# Editing an antibody against a DUF5615 family PIN-like protein

An arginine stood out from a helix on the target, a DUF5615 family PIN-like protein, with acidic antibody side chains gathered around it. Nearby lay more arginines, a phenylalanine and a pair of serines.

Target sequence: MRPIIWQTKTSFIGEFVRWLADECVSFSLVREFRRVGHDMHYVAEFAASVSDTEVIALASREGRLLLTADKDFGELVFRRGQVVPGLVLLRIDPGNGALVWARLLEAINQFGEGLFGRYVVVDEIRFRSRSL

Starting antibody Fv: VH: EVQLQESGPSLVKPSQTLSLTCSVTGDSITGAEWSWIRKFPGNKLEYMGYITYDGGTNYHPSLKSRISITRDTSKNQHYLQLSSVTTEDTATYYCANGADEYWGEGTLVTVSA VL: DIVLTQSPATLSVTPGDSVSLSCRASQSIDSELHWYQQKSHESPRLLIKYASISESGIPSRFSGSGSGTDFTLSINSVETEDFGMYFCQQEENPPTTFGGGTKLEIK

Co-folded model of the target and the binder:
């Protein structure tokens, strides 16, 4: 049986990852993910106001990686024990939107399927991660 | 490279439904949304709405009661329908894809009696 | 809806002049603003993404700046091929919206 990381890396280039983006994520970033082929659901398109807890529940129910810039999700997951398939937190200056996409591409390339089961914080310089 | 071409009638009478087709050739971006934009006389642009890869639609609130965007993936085509048109719907209509990276040539639709 | 207000509506200049076009958002859109050019008989062309990042193949005389609510497109030493319409577009929230446009015309 091939290692799952190897299949994910090979399939990741040719297969789409399933995401849920919180409303704090810009539409332009969502469009970048979709343009390159990711399956991204976006809270701003179907929900006028949902709680962070409801967003986590949706990500968990649908098996989607949660993408957010709202640090409160980290607290909900680690300190309040809410379950999510994977969490990617953006900590990049919002005035530097082009860098956000570049850094997310690097995170996807580096972690691959390893994003599932992990909390990854993405800033301008480094990735910080821990197991969920 | 993706190429987009709008087609449909250039003249529509008030109260009728405007129907346009966007035909796509080349390697389409299947994950991206497909959009309709129009430019009025006087050069104002309005983003009318889009349809996502999974069929979800999002429309400009002022058009929500009259607009429909649909697709036929087997024909590589997207469609705009705008019902109950008035002379104020006279515009050049564009389709776009790839986060608005690729635009069609545009088609002028005149609404007049 | 996020309203984008462009000014001036028309800008008459002589080739060689340097100009600035303004776009103001009704609420903060961070850096989620793009600039398009549309010449007569052409489809809109993307010039600048994320307020300040030039697209590939765009002449260096075009530059963008700003964040939050106030954005500027600058053209240093306008050339004859630069005349036409310029639009700003926000992509912070769907549906995306455009400004009313600035017409750059020869004096």
């Amino acid at each position: 049986m091939r290692p799952i990381i190897w299949q994910t890396k090979t399939s990741f280039i040719g297969e789409f990852v399933r995401w849920l983006a919180d409303e704090c994520v810009s539409f332009s970033l969502v469009r970048e993910f979709r343009r390159v082929g990711h399956d991204m659901h976006y809270v701003a398109e179907f929900a006028a106001s949902v709680s962070d807890t409801e967003v986590i529940a949706l990500a968990s129910r649908e098996g989607r990686l949660l993408l957010t810039a709202d640090k409160d999700f980290g607290e909900l997951v680690f300190r309040r024990g809410q379950v999510v398939p994977g969490l990617v937190l953006l900590r990049i200056d919002p005035g530097n939107g082009a860098l956000v996409w570049a850094r997310l591409l690097e995170a996807i390339n580096q972690f691959g399927e390893g994003l599932f089961g992990r909390y990854v914080v993405v800033d301008e310089i480094r990735f910080r991660s821990r197991s969920l | 490279e993706v190429q987009l071409q709008e087609s449909g009638p250039s003249l529509v009478k008030p109260s009728q439904t405007l129907s346009l087709t966007c035909s796509v050739t080349g390697d389409s971006i299947t994950g991206a949304e497909w959009s309709w934009i129009r430019k009025f006389p006087g050069n104002k642009l309005e983003y009318m709405g889009y349809i996502t890869y999974d069929g979800g639609t999002n429309y400009h609130p002022s058009l929500k009661s009259r607009i429909s965007i649909t697709r036929d993936t087997s024909k590589n085509q997207h469609y705009l329908q705008l019902s109950s048109v008035t002379t104020e719907d006279t515009a050049t209509y564009y389709c776009a894809n790839g986060a608005d990276e690729y635009w069609g040539e545009g088609t002028l639709v005149t609404v007049s009696a | 809806d996020i309203v984008l207000t462009q000014s001036p509506a028309t800008l008459s200049v002589t080739p060689g002049d340097s100009v600035s076009l303004s776009c103001r958002a009704s609420q903060s859109i961070d850096s989620e603003l793009h600039w398009y050019q549309q010449k007569s008989h052409e489809s809109p062309r993307l010039l600048i993404k994320y307020a300040s990042i030039s697209e590939s193949g765009i002449p260096s005389r075009f530059s963008g700046s700003g964040s939050g609510t106030d954005f500027t497109l600058s053209i240093n030493s306008v050339e004859t091929e630069d005349f036409g319409m310029y639009f700003c577009q926000q992509e912070e929230n769907p549906p995306t919206t455009f400004g009313g446009g600035t017409k750059l015309e020869i004096k």

All structures and binding effects here were predicted by a model, and none were measured. HC and LC mark the antibody's heavy and light chains, each numbered sequentially. A script chose the edits, and each design was compared with the baseline, the best design up to that point.

Design 1 combined HC Asp100Trp + LC Pro94Tyr. In CDR-H3, Asp100 had formed a salt bridge with target Arg31, while Pro94 in CDR-L3 rested against target Phe27 and Tyr42. Compared with the baseline, the pair produced far looser predicted binding. No reliable pose emerged. Losing the charge pair or crowding either spot with a large ring could have been responsible.

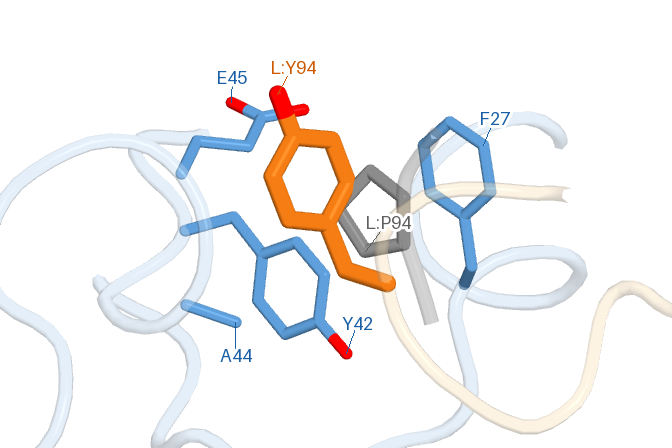
LC Pro94Tyr near target Phe27, Tyr42 and Glu45, with the old side chain gray, the new one orange and target residues blue. Dashes in these pictures mark polar contacts in a single prediction; a bond that most other predictions lack is treated as absent in the text.

Design 2 was HC Thr30Gln + HC Tyr50Thr. Thr30 had no lasting target contact, whereas Tyr50 in CDR-H2 lay against target Phe27 and Glu45 and hydrogen-bonded to the latter. The computed verdict was greatly reduced binding. The model could not place the antibody with confidence. Threonine was probably too short to do the tyrosine's job, though the edits were not tested apart.

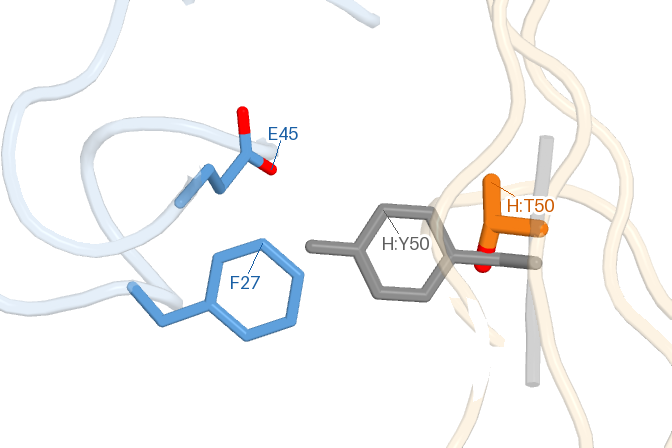
HC Tyr50Thr, overlaid on the baseline pose beside target Phe27 and Glu45.

Design 3 paired HC Tyr53Glu + LC Glu92Lys. Tyr53 in CDR-H2 had touched and hydrogen-bonded to target Asp39, and Glu92 in CDR-L3 had shared a backbone hydrogen bond with target Phe27. Model output indicated improved binding, and this became the baseline. Glu53 held no steady contact, while Lys92 kept the backbone bond, which needs no particular side chain. These contacts did not explain the gain.

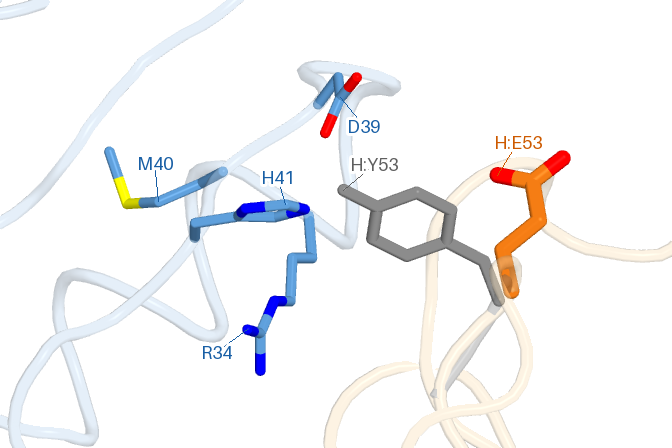
HC Tyr53Glu near target Arg34, Asp39 and His41.

Design 4 tried HC Gly98Lys + LC Tyr50Leu. Gly98 in CDR-H3 had only grazed target Arg35. The CDR-L2 tyrosine had covered target Ser28, Gly97 and Ala98 and hydrogen-bonded to target Glu32. Against the baseline, the edits gave looser predicted binding. The pose shifted: Leu50 met target Glu32 and Trp101, Lys98 lay against Arg35, and HC Glu101 lost its salt bridge to that arginine. The missing hydroxyl and the positive charge beside an arginine were both plausible costs.

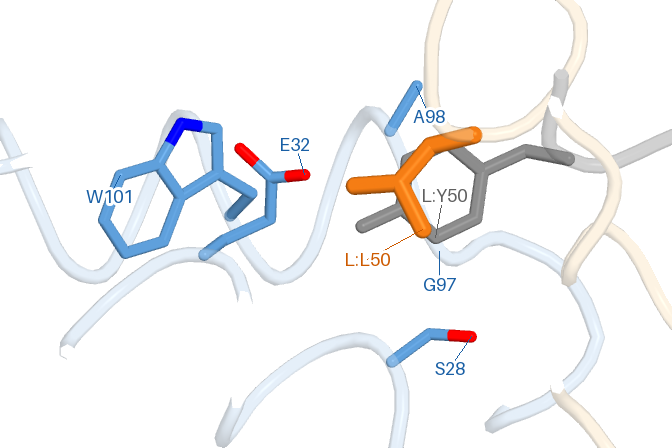
LC Tyr50Leu among target Ser28, Glu32, Gly97, Ala98 and Trp101.

Design 5 joined HC Ile29Val + HC Asp100Tyr. Ile29 in CDR-H1 had touched target Arg2 and Arg35, and Asp100 had paired with target Arg31. The model's verdict was reduced binding. Val29 reached only Arg35, and Tyr100 leaned on Arg31 without offering an opposite charge. Together with design 1, this suggested that an aromatic ring was a poor substitute for the acid, although both designs carried a second edit.

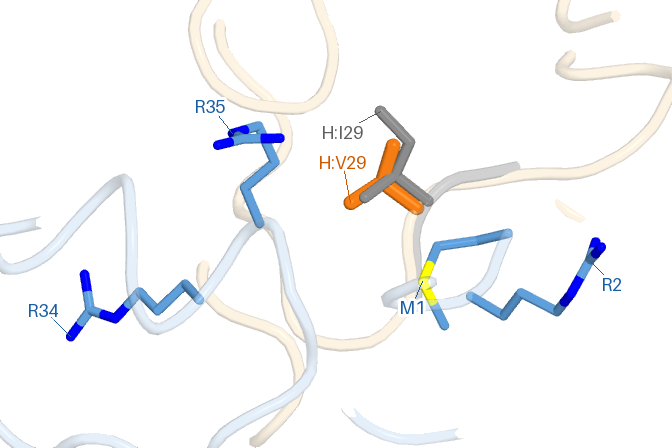
HC Ile29Val near target Arg2, Arg34 and Arg35.

Design 6 made the single edit LC Ser54Leu, at a CDR-L2 position with no regular target contact. The model reported essentially unaltered binding, so the baseline stayed. Leucine also missed the target, presumably leaving its greasy side chain nothing to bury against.

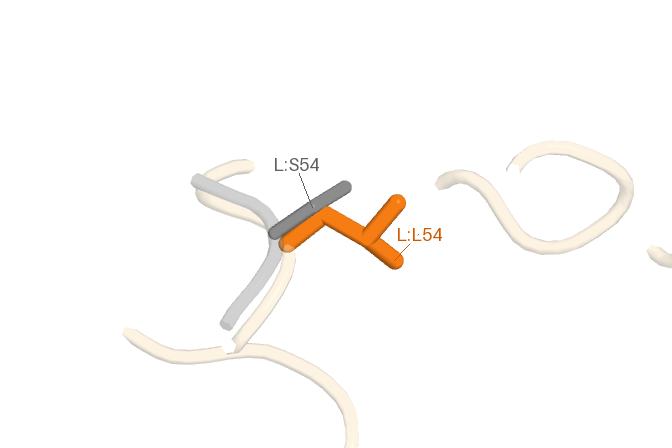
LC Ser54Leu, with no target residue close enough to draw.

Design 7 was HC Tyr50Gly + HC Thr52Gly, both in CDR-H2. Tyr50 had engaged target Phe27 and Glu45, and Thr52 had brushed target Arg34. Relative to the baseline, predicted binding was far looser. No dependable pose was found. The glycines removed the ring and its hydrogen bond, and may also have made the loop floppier.

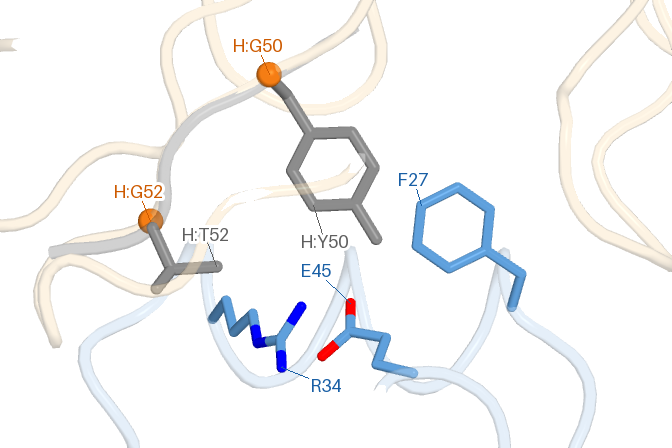
HC Tyr50Gly + HC Thr52Gly, overlaid on the baseline pose near target Phe27, Arg34 and Glu45.

Design 8 combined HC Gly31Gln + HC Tyr50Trp. Gly31 in CDR-H1 had sat at the edge of target Arg34, and Tyr50 against target Phe27 and Glu45. The predicted verdict was sharply reduced binding. Again the complex had no trustworthy pose. Tryptophan is aromatic, but bulkier and without the hydroxyl. Smaller and larger replacements had now fared alike, hinting at a specific fit for tyrosine, though each came with another edit.

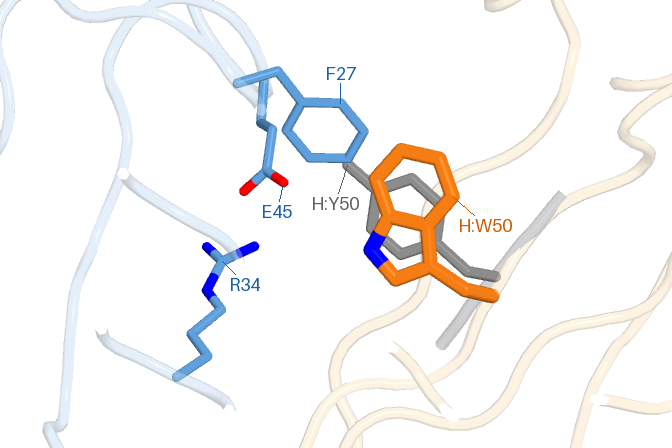
HC Tyr50Trp, overlaid on the baseline pose near target Phe27, Arg34 and Glu45.

Design 9 brought HC Ala32Leu + LC Glu91Asp. Ala32 in CDR-H1 had a backbone hydrogen bond with target Arg34. Glu91 in CDR-L3 had a salt bridge to target Arg31 and backbone bonds with target Phe27 and Ser28. The model returned improved binding, making this the new baseline. Leu32 kept its backbone bond and nestled against target Arg34, Gly37 and His38, while Asp91 retained the salt bridge and the Ser28 bond. HC Glu33 gained a salt bridge to Arg34, though some other HC contacts with Arg31 and Arg35 disappeared. Leucine's extra packing probably helped, but the credit could not be divided.

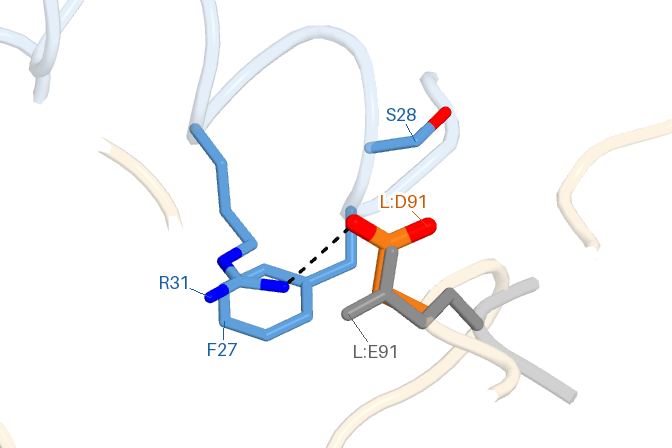
LC Glu91Asp beside target Phe27, Ser28 and Arg31.

Design 10 tested HC Asp27His + HC Leu32Gln. Asp27 in CDR-H1 had no stable contact, while Leu32 had lain against target Arg34, Gly37 and His38. Next to the baseline, the pair produced looser modelled binding. His27 remained off the target. Gln32 hydrogen-bonded to the backbone of target Arg35 but gave up leucine's packing and its backbone bond with Arg34, apparently a poor trade.

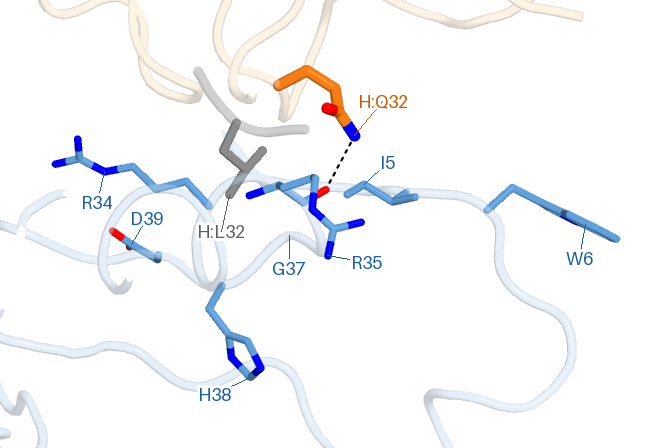
HC Leu32Gln near target Arg34, Arg35, Gly37 and His38.

Design 11 changed one residue, HC Ile29Asn. In this baseline, Ile29 no longer touched the target consistently. The computed verdict was roughly unchanged binding, and the edit was not kept. Asn29 made no steady contact either, and small gains and losses elsewhere seemed to cancel.

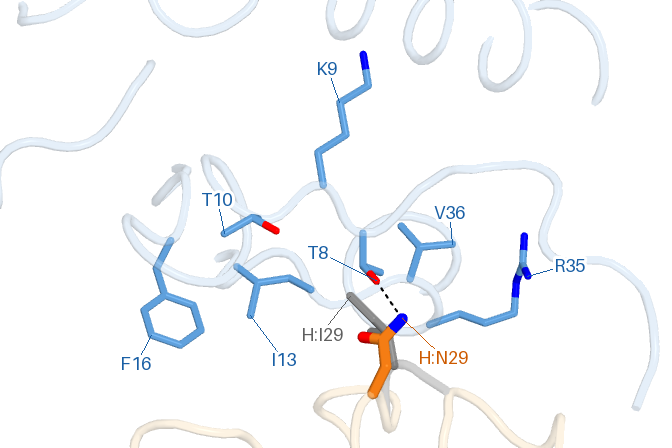
HC Ile29Asn near target Thr8, Lys9 and Arg35.

Design 12 was LC Glu32Asp alone. This CDR-L1 glutamate had touched and hydrogen-bonded to target Ser28. Model output showed improved binding, and the design became the baseline. Asp32 held on to Ser28 and added a hydrogen bond to target Ser26. Glutamate had reached both serines in some earlier models, so the shorter, less flexible acid may simply have held the arrangement more easily.

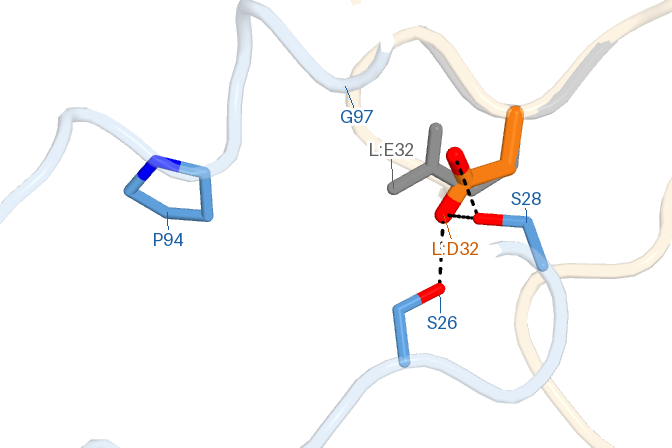
LC Glu32Asp beside target Ser26 and Ser28.

Design 13 paired HC Asp27Gly + HC Leu32Ile. Asp27 had remained clear of the target, and Leu32 had contacted target Arg34 and Gly37. Compared with the baseline, the edits yielded looser predicted binding. Gly27 made no lasting contact. Ile32 still touched Arg34 but lost Gly37 and the backbone bond, and HC Ala99 slipped off target Arg31. Isoleucine branches closer to the backbone and may have fitted less well, although here, as in design 10, removing Asp27 could have contributed.

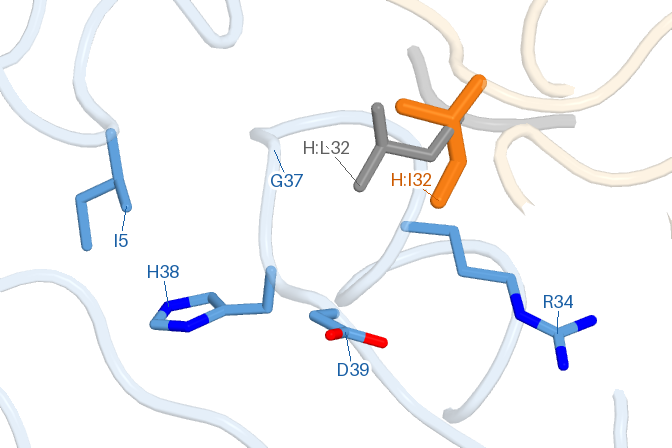
HC Leu32Ile near target Arg34, Gly37 and His38.

Design 14 made the edit LC Asn93Thr in CDR-L3, where asparagine had just skimmed target Phe27. The model's verdict was about the same binding, leaving the baseline in place. Threonine's contact was equally faint, so this side chain probably contributed little.

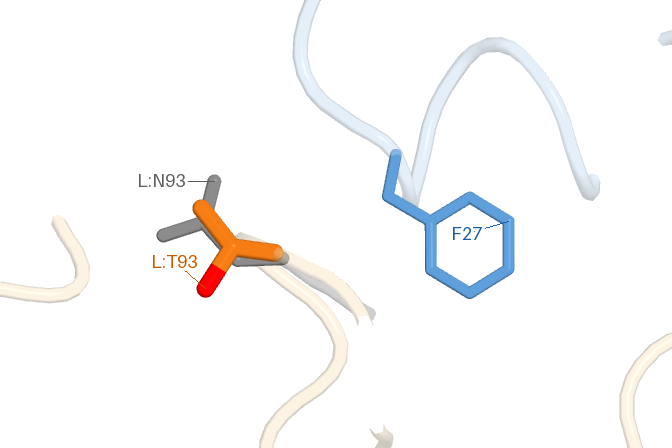
LC Asn93Thr beside target Phe27.

Design 15 combined HC Thr30Arg + LC Glu55Met. Thr30 in CDR-H1 had grazed target Arg35, and Glu55 in CDR-L2 had no regular contact. The model gave practically unaltered binding, and neither edit was carried forward. Both new side chains stayed off the target, which likely explained why the charge changes mattered so little.

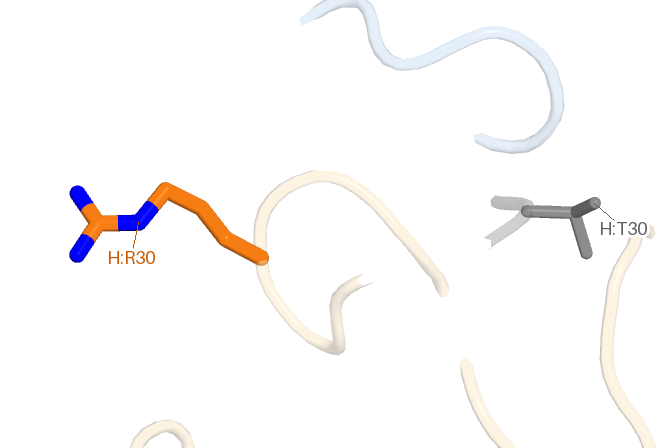
HC Thr30Arg, with the baseline overlaid on the new pose and no target residue close enough to draw.

Design 16 tried HC Thr30Gly, at the threonine that had brushed target Arg35. Set against the baseline, it produced about equivalent predicted binding. Gly30 had no steady contact, and HC Leu32 lost some packing with target Arg34. The tolerance of position 30 for both arginine and glycine pointed to the HC Tyr50 edit as the likelier cause in design 2.

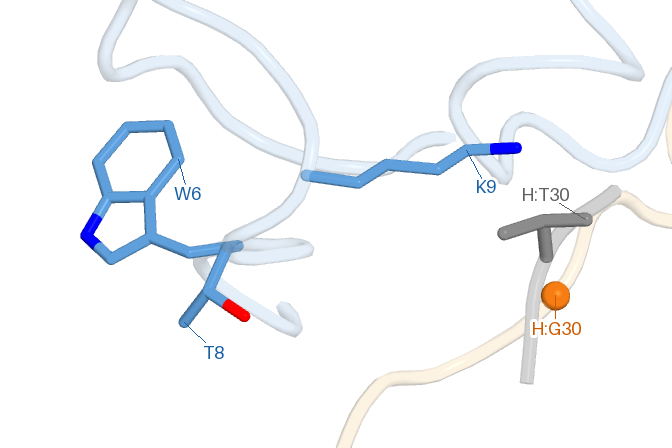
HC Thr30Gly near target Trp6, Thr8 and Lys9.

The best overall was design 12, carrying HC Ala32Leu + HC Tyr53Glu + LC Glu32Asp + LC Glu91Asp + LC Glu92Lys. It had a confidently modelled interface and was predicted to bind far better than the starting antibody.

Final sequences: VH: EVQLQESGPSLVKPSQTLSLTCSVTGDSITGLEWSWIRKFPGNKLEYMGYITEDGGTNYHPSLKSRISITRDTSKNQHYLQLSSVTTEDTATYYCANGADEYWGEGTLVTVSA VL: DIVLTQSPATLSVTPGDSVSLSCRASQSIDSDLHWYQQKSHESPRLLIKYASISESGIPSRFSGSGSGTDFTLSINSVETEDFGMYFCQQDKNPPTTFGGGTKLEIK

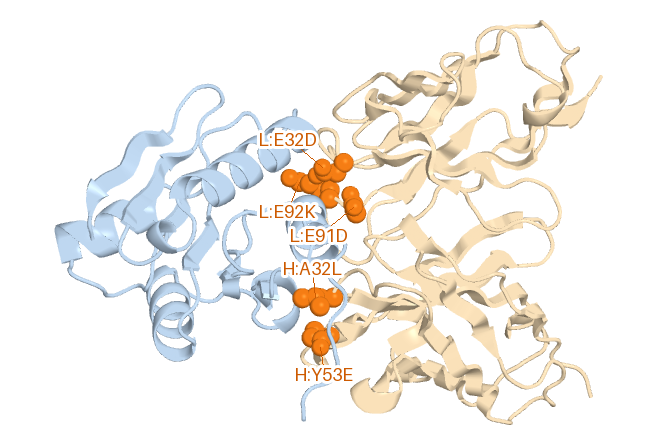
The final complex, with the target pale blue, the antibody pale orange and side chains that differ from the start as orange spheres.

The predictions favored acids around target Arg31, at HC 33, HC 100 and LC 91, with HC Glu33 also reaching target Arg34. They favored tyrosine at HC 50 against target Phe27 and Glu45, and at LC 50 against target Glu32, Gly97 and Ala98, each supplying a ring and a hydrogen bond. Leucine suited HC 32 beside target Arg34 and Gly37, and compact Pro94 in the LC sat against target Phe27 and Tyr42. The one gain traced to a single edit came from aspartate at LC 32, bonding to target Ser26 and Ser28.

The models argued against replacing either tyrosine, putting aromatics at HC 100 or LC 94, or swapping HC Leu32 for glutamine or isoleucine, though all those warnings rested on paired edits. Substitutions at HC 30 and LC 54, 55 and 93, on the fringe of the site or beyond it, offered little predicted benefit.